# Side-chain changes in a minibinder for the response regulator UvrY

The target was the response regulator UvrY from Actinomycetota, possibly a single domain of it: MIRIVVIDDHPALRAGVRTVIEAEPGLVFAGESAGDEESLWPLLHRTRPDLVLLDYHLPSTDGLQLCHRIKRQATPPRVLVHSAYASPPLALPAILARADGLVDKGLAARELFAAIRLVHRGDRLIPEVSPYLRGEALSQLDERDRPIVGMLLDGASDAEIAQAAGVEAADVEHATRRILARLTQSIPVAGG

The starting design was a minibinder of 91 residues: MSEEDREILEKIEEVADEVIEEGDMEGASVEKALRVAGKISYAAALIAELVFESENAYELLDEIDEKMEEVEKISEAVAAKLYEELKEELE

The predicted pose of the binder on its target:
């Protein structure tokens, strides 16, 4: 049984996703949140989901910043980012946020369930980042942040990056948030 | 947007309006609470159809989000009412 929390600020979308999860064998709808701080963290602590289906376009924060915060917990859930713009420009930021997958909101229910199962078993479902897109992303960053991106993409932990750069893990965390903010500032907000 | 998608959206809006009209659970009978719960479930099934069968469903869902916020509050009230009635029967 895969226990799933859905974070999305659209009540209709949450209702539709809940309906298909509850009908699918092996999946359990464990809870939902609009993404607000007041309800979100108590929900995650109470339910301890296996997987979070996380909307990228939240009103108070982008979903990749939230993903980064979720993945810093001691025993984090898998995070599958759910976006109307699951296009190549989001792939690099998703990797840097340590998302476990990135899927388009246009997926059919069977495709969504397959993605959930793959991510739950440990696969990372994020499109490959072309050298062109990597170069474009790096050109947007301060020179001090570029080595951090390289180490993140090579799979280095925050502790390994901190040691290599001679800084604290909190400094790596702050740098990652800064990098994410810069890389996502030009990505369209869902207008809907 | 296909004509079918618009028809589904209009049906969702109609059912949501019925839920909102009947949504006062204060003093409501169990029969009323169950009827409203059924309509909420039906709306959710229509939404699932729209979300997973339409190419542009997410844009269409923005049109009903305000109503669905109200339906969500009513759903919580229905659940509380039904739980309260079950608890009384077990005592």
């Amino acid at each position: 049984m895969i226990r799933i929390v859905v974070i999305d600020d659209h009540p209709a979308l949450r209702a539709g996703v809940r309906t298909v999860i509850e009908a699918e064998p092996g999946l359990v709808f464990a809870g939902e949140s609009a993404g607000d701080e007041e309800s979100l963290w108590p929900l995650l602590h109470r339910t301890r989901p296996d997987l979070v289906l996380l909307d990228y376009h939240l009103p108070s924060t982008d979903g990749l910043q939230l993903c980064h915060r979720i993945k810093r917990q001691a025993t984090p859930p898998r995070v599958l980012v759910h976006s109307a713009y699951a296009s190549p420009p989001l792939a690099l930021p998703a990797i840097l946020a340590r998302a476990d997958g990135l899927v388009d909101k246009g997926l059919a229910a069977r495709e969504l369930f397959a993605a959930i199962r793959l991510v739950h078993r440990g696969d990372r479902l994020i499109p490959e980042v072309s050298p062109y897109l990597r170069g474009e992303a790096l050109s947007q960053l301060d020179e001090r942040d570029r080595p951090i991106v390289g180490m993140l993409l090579d799979g280095a932990s925050d502790a390994e990056i901190a040691q290599a750069a001679g800084v604290e893990a909190a400094d790596v965390e702050h740098a990652t948030r800064r990098i994410l903010a810069r890389l996502t500032q030009s990505i369209p907000v869902a207008g809907g | 947007m296909s004509e079918e998608d618009r028809e589904i959206l209009e049906k969702i809006e109609e059912v949501a309006d019925e839920v909102i009209e009947e949504g006062d659970m204060e003093g409501a009978s169990v029969e009323k609470a169950l009827r409203v719960a059924g309509k909420i479930s039906y709306a959710a099934a229509l939404i699932a159809e729209l979300v997973f069968e339409s190419e542009n469903a997410y844009e269409l869902l923005d049109e009903i989000d305000e109503k669905m916020e109200e339906v969500e509050k009513i759903s919580e009230a229905v659940a509380a009412k039904l739980y309260e009635e079950l608890k009384e029967e077990l005592e």

The site centred on the target helix running from P11 to V20, where small A12 and G16 lay among hydrophobic L13, V17 and V20. Target H10 sat in the preceding loop, and the stretch from K105 to L112 formed a neighbouring surface.

The binder covered this site with two helices. Helix 2 laid I47, A48, V51 and F52 against the target helix. Helix 3 gathered L61, D62, I64, D65 and M68 around the start of that helix, while binder Y58 reached target K105 and binder E72 formed a salt bridge with target R14. All structures and effects on binding described here were computed, not measured.

## L61W and E69Y

The first variant combined L61W and E69Y in helix 3 and ranked worse than the starting design. Binder L61 had rested on target A12 and L13, while binder E69 only grazed target P11. The variant could not be placed reliably on the target. Tryptophan may have been too bulky for the leucine's space, but the paired changes left the cause open. The starting design remained the running best.

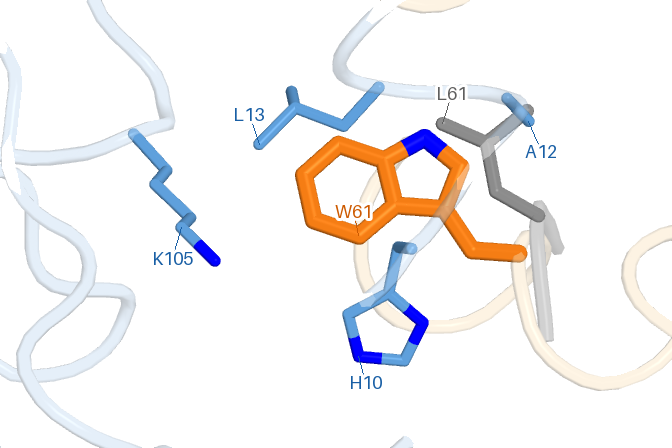
L61W beside target H10, A12, L13 and K105, with the old side chain in gray, the new one in orange and target residues in blue. Here and below, any dashes link polar atoms that lie close in one sampled model; the text counts only contacts that most of the models share.

## A45S and A48F

Together, A45S and A48F in helix 2 were predicted to destabilize the complex severely. Binder A45 had lightly brushed target T19, whereas binder A48 lay directly against target G16 and T19. No dependable binding mode emerged. Glycine lets a partner helix approach closely, so a phenyl ring opposite it plausibly forced the helices apart, although the serine could not be ruled out.

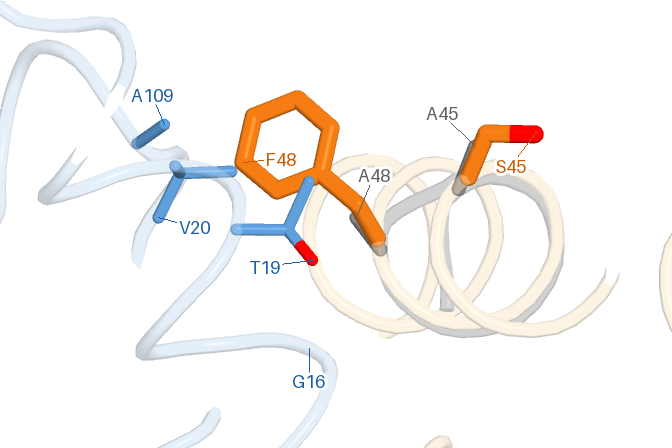
A48F and A45S, overlaid on the earlier design's pose, near target G16, T19, V20 and A109.

## I47V and L61I

With I47V in helix 2 and L61I in helix 3, the modelled interface improved. The shorter valine kept its contact with target A12 but gave up G16. The new isoleucine retained target A12 and L13 and also reached H10. Elsewhere, binder D65 gained a hydrogen bond to target H10, and binder F52 lost contact with target A108.

These reshaped hydrophobic side chains may have seated helix 3 better against the histidine, though neither change was tested alone. Both were carried forward.

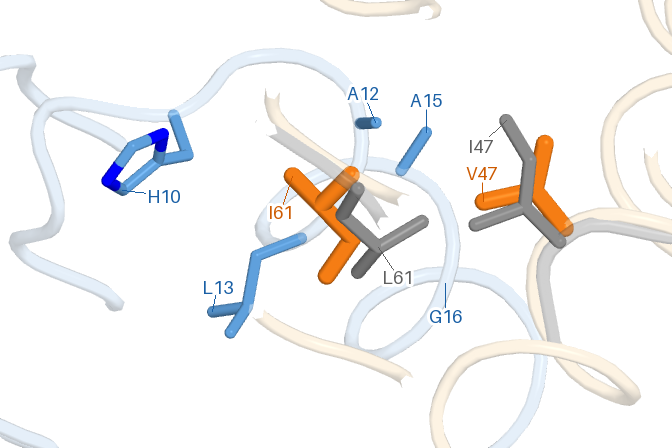
L61I and I47V against target H10, A12, L13, A15 and G16.

## S75R

S75R, farther along helix 3, was predicted to boost binding. The serine had made no lasting contact, but the arginine lay against target R18, and the salt bridge between binder E72 and target R14 disappeared. Pairing like charges and losing a salt bridge would ordinarily be costly. Arginines can stack their flat guanidinium groups, however, so added packing may have outweighed the repulsion. This variant became the running best.

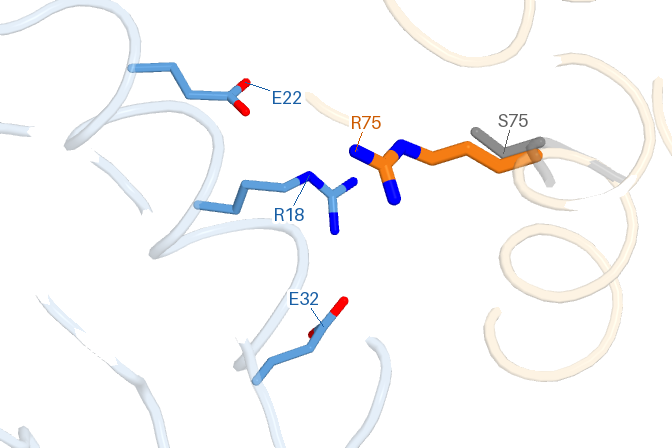
S75R with target R18, E22 and E32.

## M68I

Predicted affinity was higher after M68I in helix 3. Methionine had touched target P11 and A12, while isoleucine touched only A12, so the contacts alone did not explain the gain. One possibility is that the stiffer, branched side chain had less freedom to lose on binding. The change was kept.

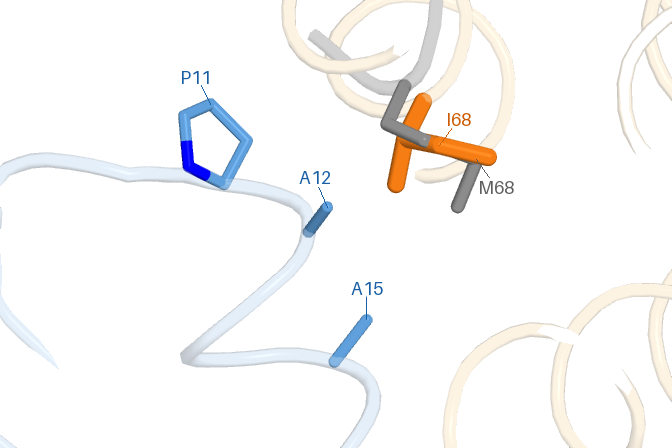
M68I facing target P11, A12 and A15.

## A45K and I68M

A variant pairing A45K with the reversion I68M ranked worse than the running best. Lysine, like alanine, only skimmed target T19, and methionine recovered its contact with target P11 alongside A12. Because isoleucine had already outperformed methionine as a single change, the reversion was the likelier cause. Neither change was retained.

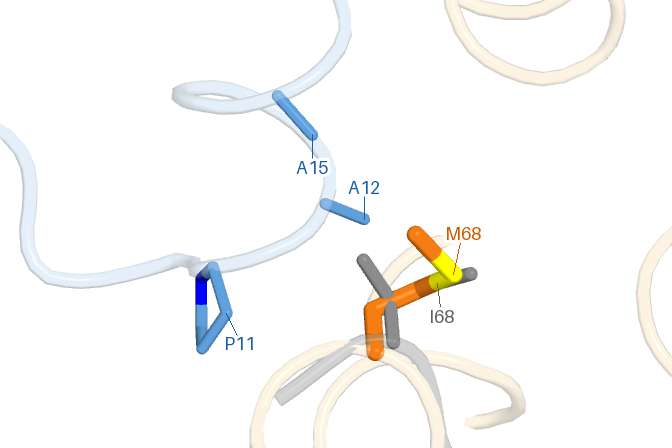
I68M beside target P11, A12 and A15.

## A45K and A79E

Combining A45K with A79E left predicted affinity about the same. Binder position 45 again made only glancing contact with target T19, and position 79 in helix 3 had no steady partner before or after. The lysine thus appeared harmless, which further implicated methionine in the preceding variant. The running best stood.

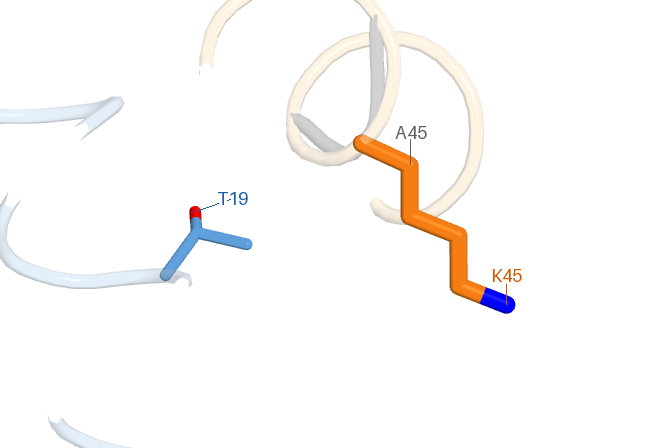
A45K next to target T19.

## Y58F

Y58F in helix 3 left the modelled interface essentially unchanged in quality. Both rings leaned on target K105, suggesting that the tyrosine hydroxyl contributed little in this design and that either aromatic face could cover the lysine. Tyrosine stayed in place.

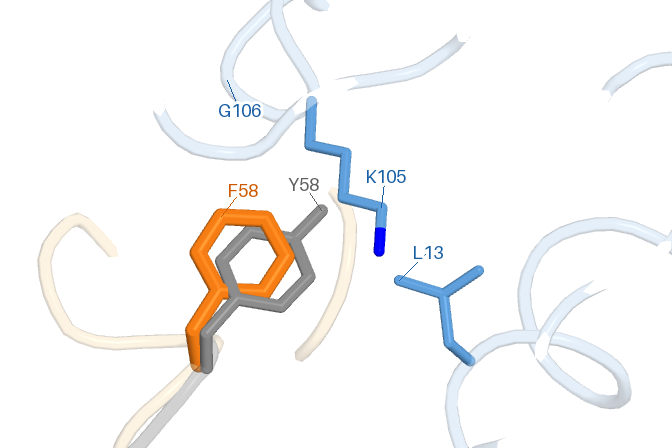
Y58F near target L13, K105 and G106.

## I74F

The I74F variant ranked about level with the running best. Neither side chain at this helix 3 position engaged the target consistently, so the larger hydrophobic surface presumably had nothing to cover. The change was not adopted.

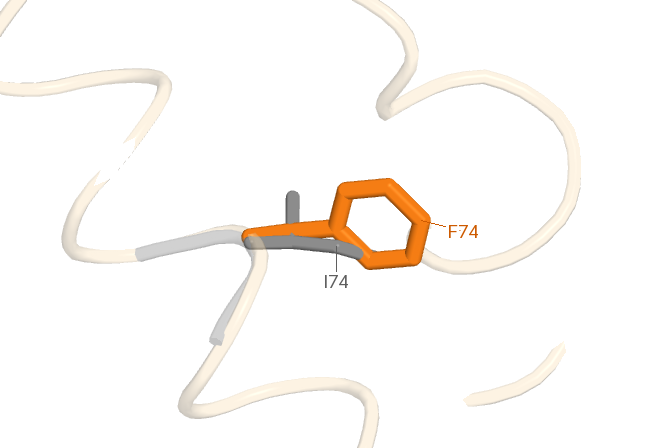
I74F, with no target residue close enough to be drawn.

## D65G

D65G in helix 3 was predicted to diminish binding sharply. The aspartate had nestled against target H10 and P11, hydrogen bonding to H10 and to the backbone of A12. Glycine kept only a faint contact with target P11, and binder A48 also lost its packing against target G16.

A carboxylate suits the start of a helix, where backbone NH groups lack their usual partners. Losing this anchor probably explained much of the decline, although glycine may also have loosened the binder's own helix. Aspartate was retained.

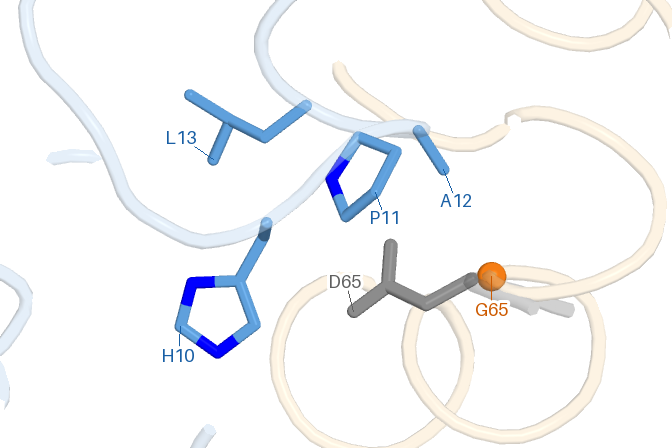
D65G opposite target H10, P11, A12 and L13.

## I61F

I61F made little difference to predicted affinity. Phenylalanine covered target H10, A12 and L13, just as isoleucine had. Binder V47 gained contact with target A15, and binder V51 with target G16, without evident benefit. Position 61 apparently had room for a single aromatic ring, but the running best kept isoleucine.

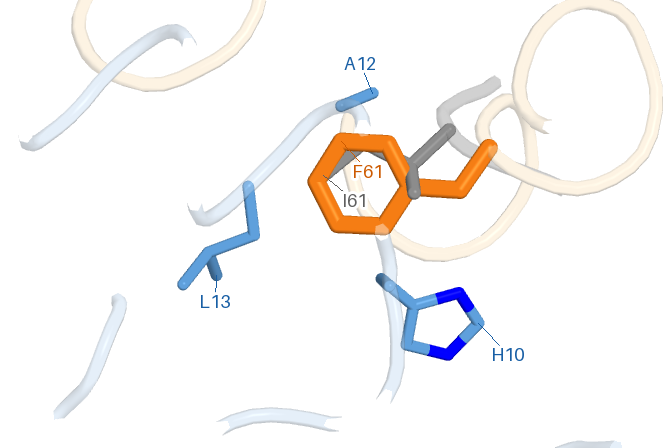
I61F against target H10, A12 and L13.

## E69Y

On its own, E69Y was predicted neither to stabilize nor to destabilize the complex appreciably. Binder E69 by now rested on target P11, and tyrosine did the same. This tolerance pointed to L61W as the trouble in the first variant, although the surrounding design had since changed. Glutamate remained.

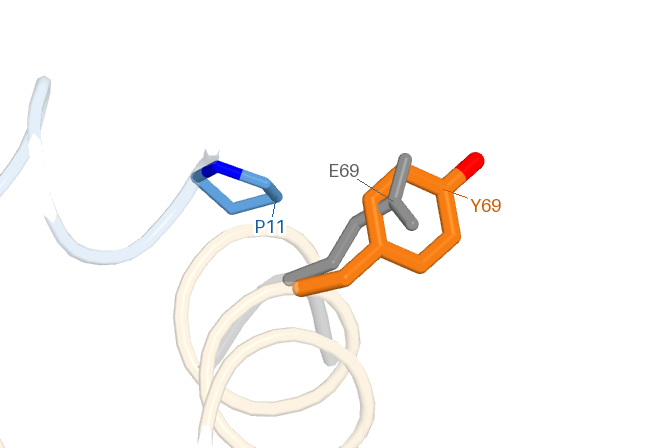
E69Y beside target P11.

## V51A and Y58Q

With V51A in helix 2 and Y58Q in helix 3, the modelled interface deteriorated greatly. Valine had pressed against target L13, whereas alanine merely brushed L13 and K105. Glutamine likewise only grazed target K105, where the tyrosine had packed. A regained hydrogen bond between binder D62 and target H10 did not compensate. Lost nonpolar packing was the probable cause, though the share of each change was unresolved, and both were discarded.

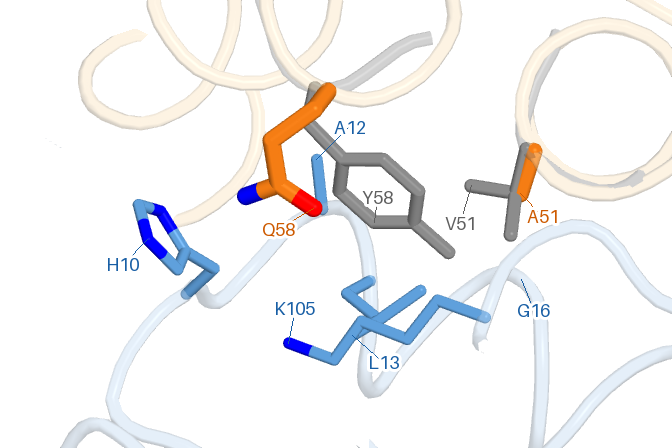
Y58Q and V51A with target H10, A12, L13, G16 and K105.

## F52P

Predicted affinity was far lower with F52P in helix 2. The phenylalanine had occupied a hydrophobic patch formed by target V17, V20, A109 and L112, and the proline variant found no convincing position on the target. Proline cannot match the ring's reach and also interrupts helical hydrogen bonding, so either effect could have contributed. The running best was unchanged.

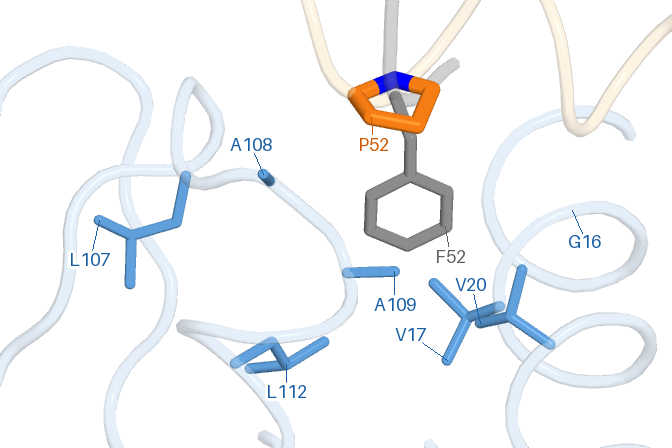
F52P, overlaid on the earlier design's pose, among target residues including V17, V20, A109 and L112.

## D65N and R75I

The helix 3 pair D65N and R75I ranked far worse and was dropped. Binder D65 had hydrogen bonded to target H10 and the A12 backbone, and binder R75 had lain along target R18. The new complex was too uncertain for contacts to be assigned. Asparagine keeps aspartate's shape but loses its charge, which may have weakened the anchor, while isoleucine may have fallen short of target R18.

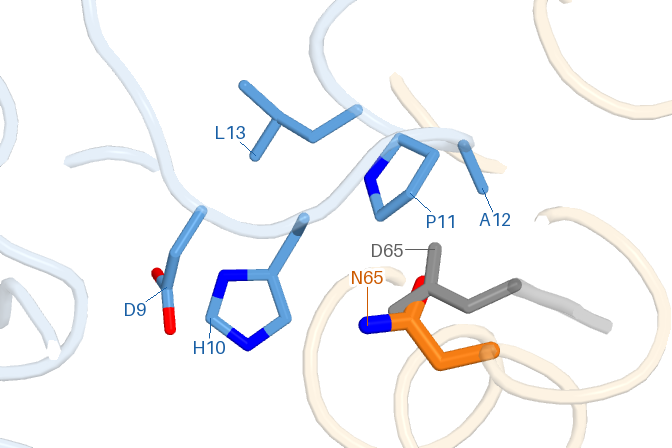
D65N near target D9, H10, P11, A12 and L13.

## D65E and I68K

D65E and I68K, also in helix 3, were predicted to destabilize the complex markedly. Both original residues had met target A12, aspartate through a backbone hydrogen bond and isoleucine through packing. The variant had no well-defined placement. Glutamate keeps the charge but may have been too long for the same hydrogen bonds, and lysine brought a charge to a nonpolar contact. Either could have been responsible, and neither was kept.

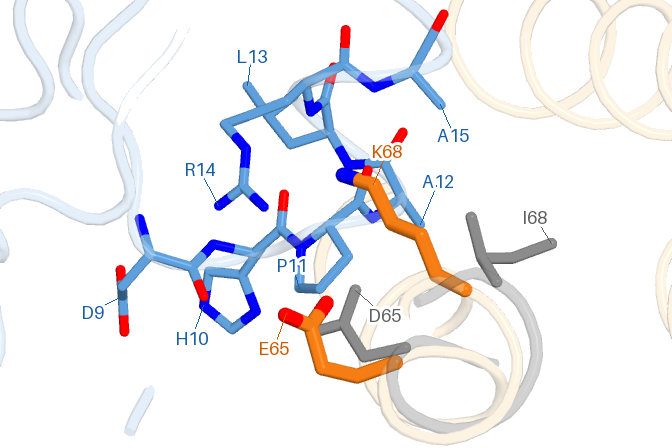
D65E and I68K, overlaid on the earlier design's pose, beside target residues D9 through A15.

## F52Y and Y58D

Introducing F52Y with Y58D was predicted to diminish binding substantially. Binder F52 had contacted target V17, V20, A109 and L112, and binder Y58 had covered target K105, but their replacements gave no trustworthy arrangement. The new hydroxyl may have been costly to bury, and aspartate lacked the ring that had lain on the lysine, whatever its charge might offer. The two effects could not be separated, and the variant was set aside.

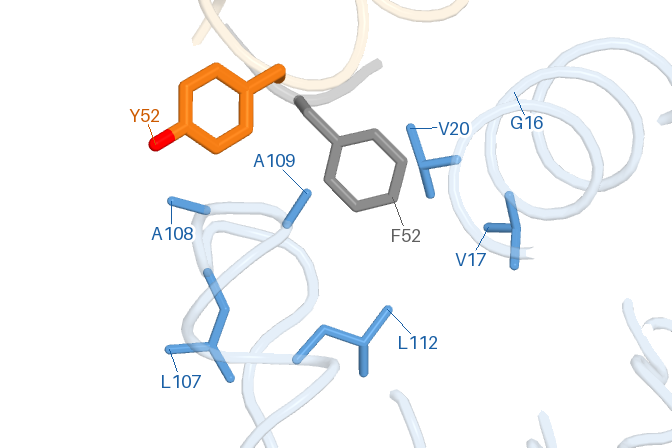
F52Y, overlaid on the earlier design's pose, among target residues including V17, V20, A109 and L112.

## The final design: I47V, L61I, M68I and S75R

The best design overall carried I47V, L61I, M68I and S75R. It ranked far better than the start, and its interface was predicted with confidence.

Its sequence was: MSEEDREILEKIEEVADEVIEEGDMEGASVEKALRVAGKISYAAALVAELVFESENAYELIDEIDEKIEEVEKIREAVAAKLYEELKEELE

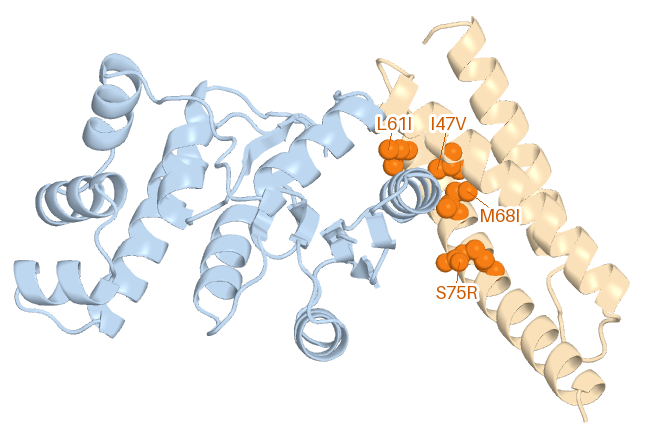
The whole final complex, with the target in pale blue, the binder in pale orange and side chains that differ from the start as orange spheres.

The predictions favored a close hydrophobic fit around a polar anchor. That anchor was binder D65, hydrogen bonded to target H10 and the A12 backbone, and every variant that replaced it ranked far worse. On helix 2, the favored arrangement placed a small A48 opposite target G16, V51 on target L13, and F52 in the patch around target V17 and L112, although the evidence for positions 48 and 51 came from paired changes.

On helix 3, the models accepted tyrosine or phenylalanine at 58 against target K105, and isoleucine or phenylalanine at 61. They preferred isoleucine to methionine at 68, and arginine to serine at 75. Valine at binder position 47 was favored in combination with I61, while positions 45, 69, 74 and 79 offered no predicted gain from the changes tried.

The predictions argued against removing the aspartate at binder position 65 or placing proline at 52. With less certainty, they also disfavored bulk at 48, tryptophan at 61, a trimmed side chain at 51, a hydroxyl at 52, nonaromatic polar residues at 58 and a positive charge at 68.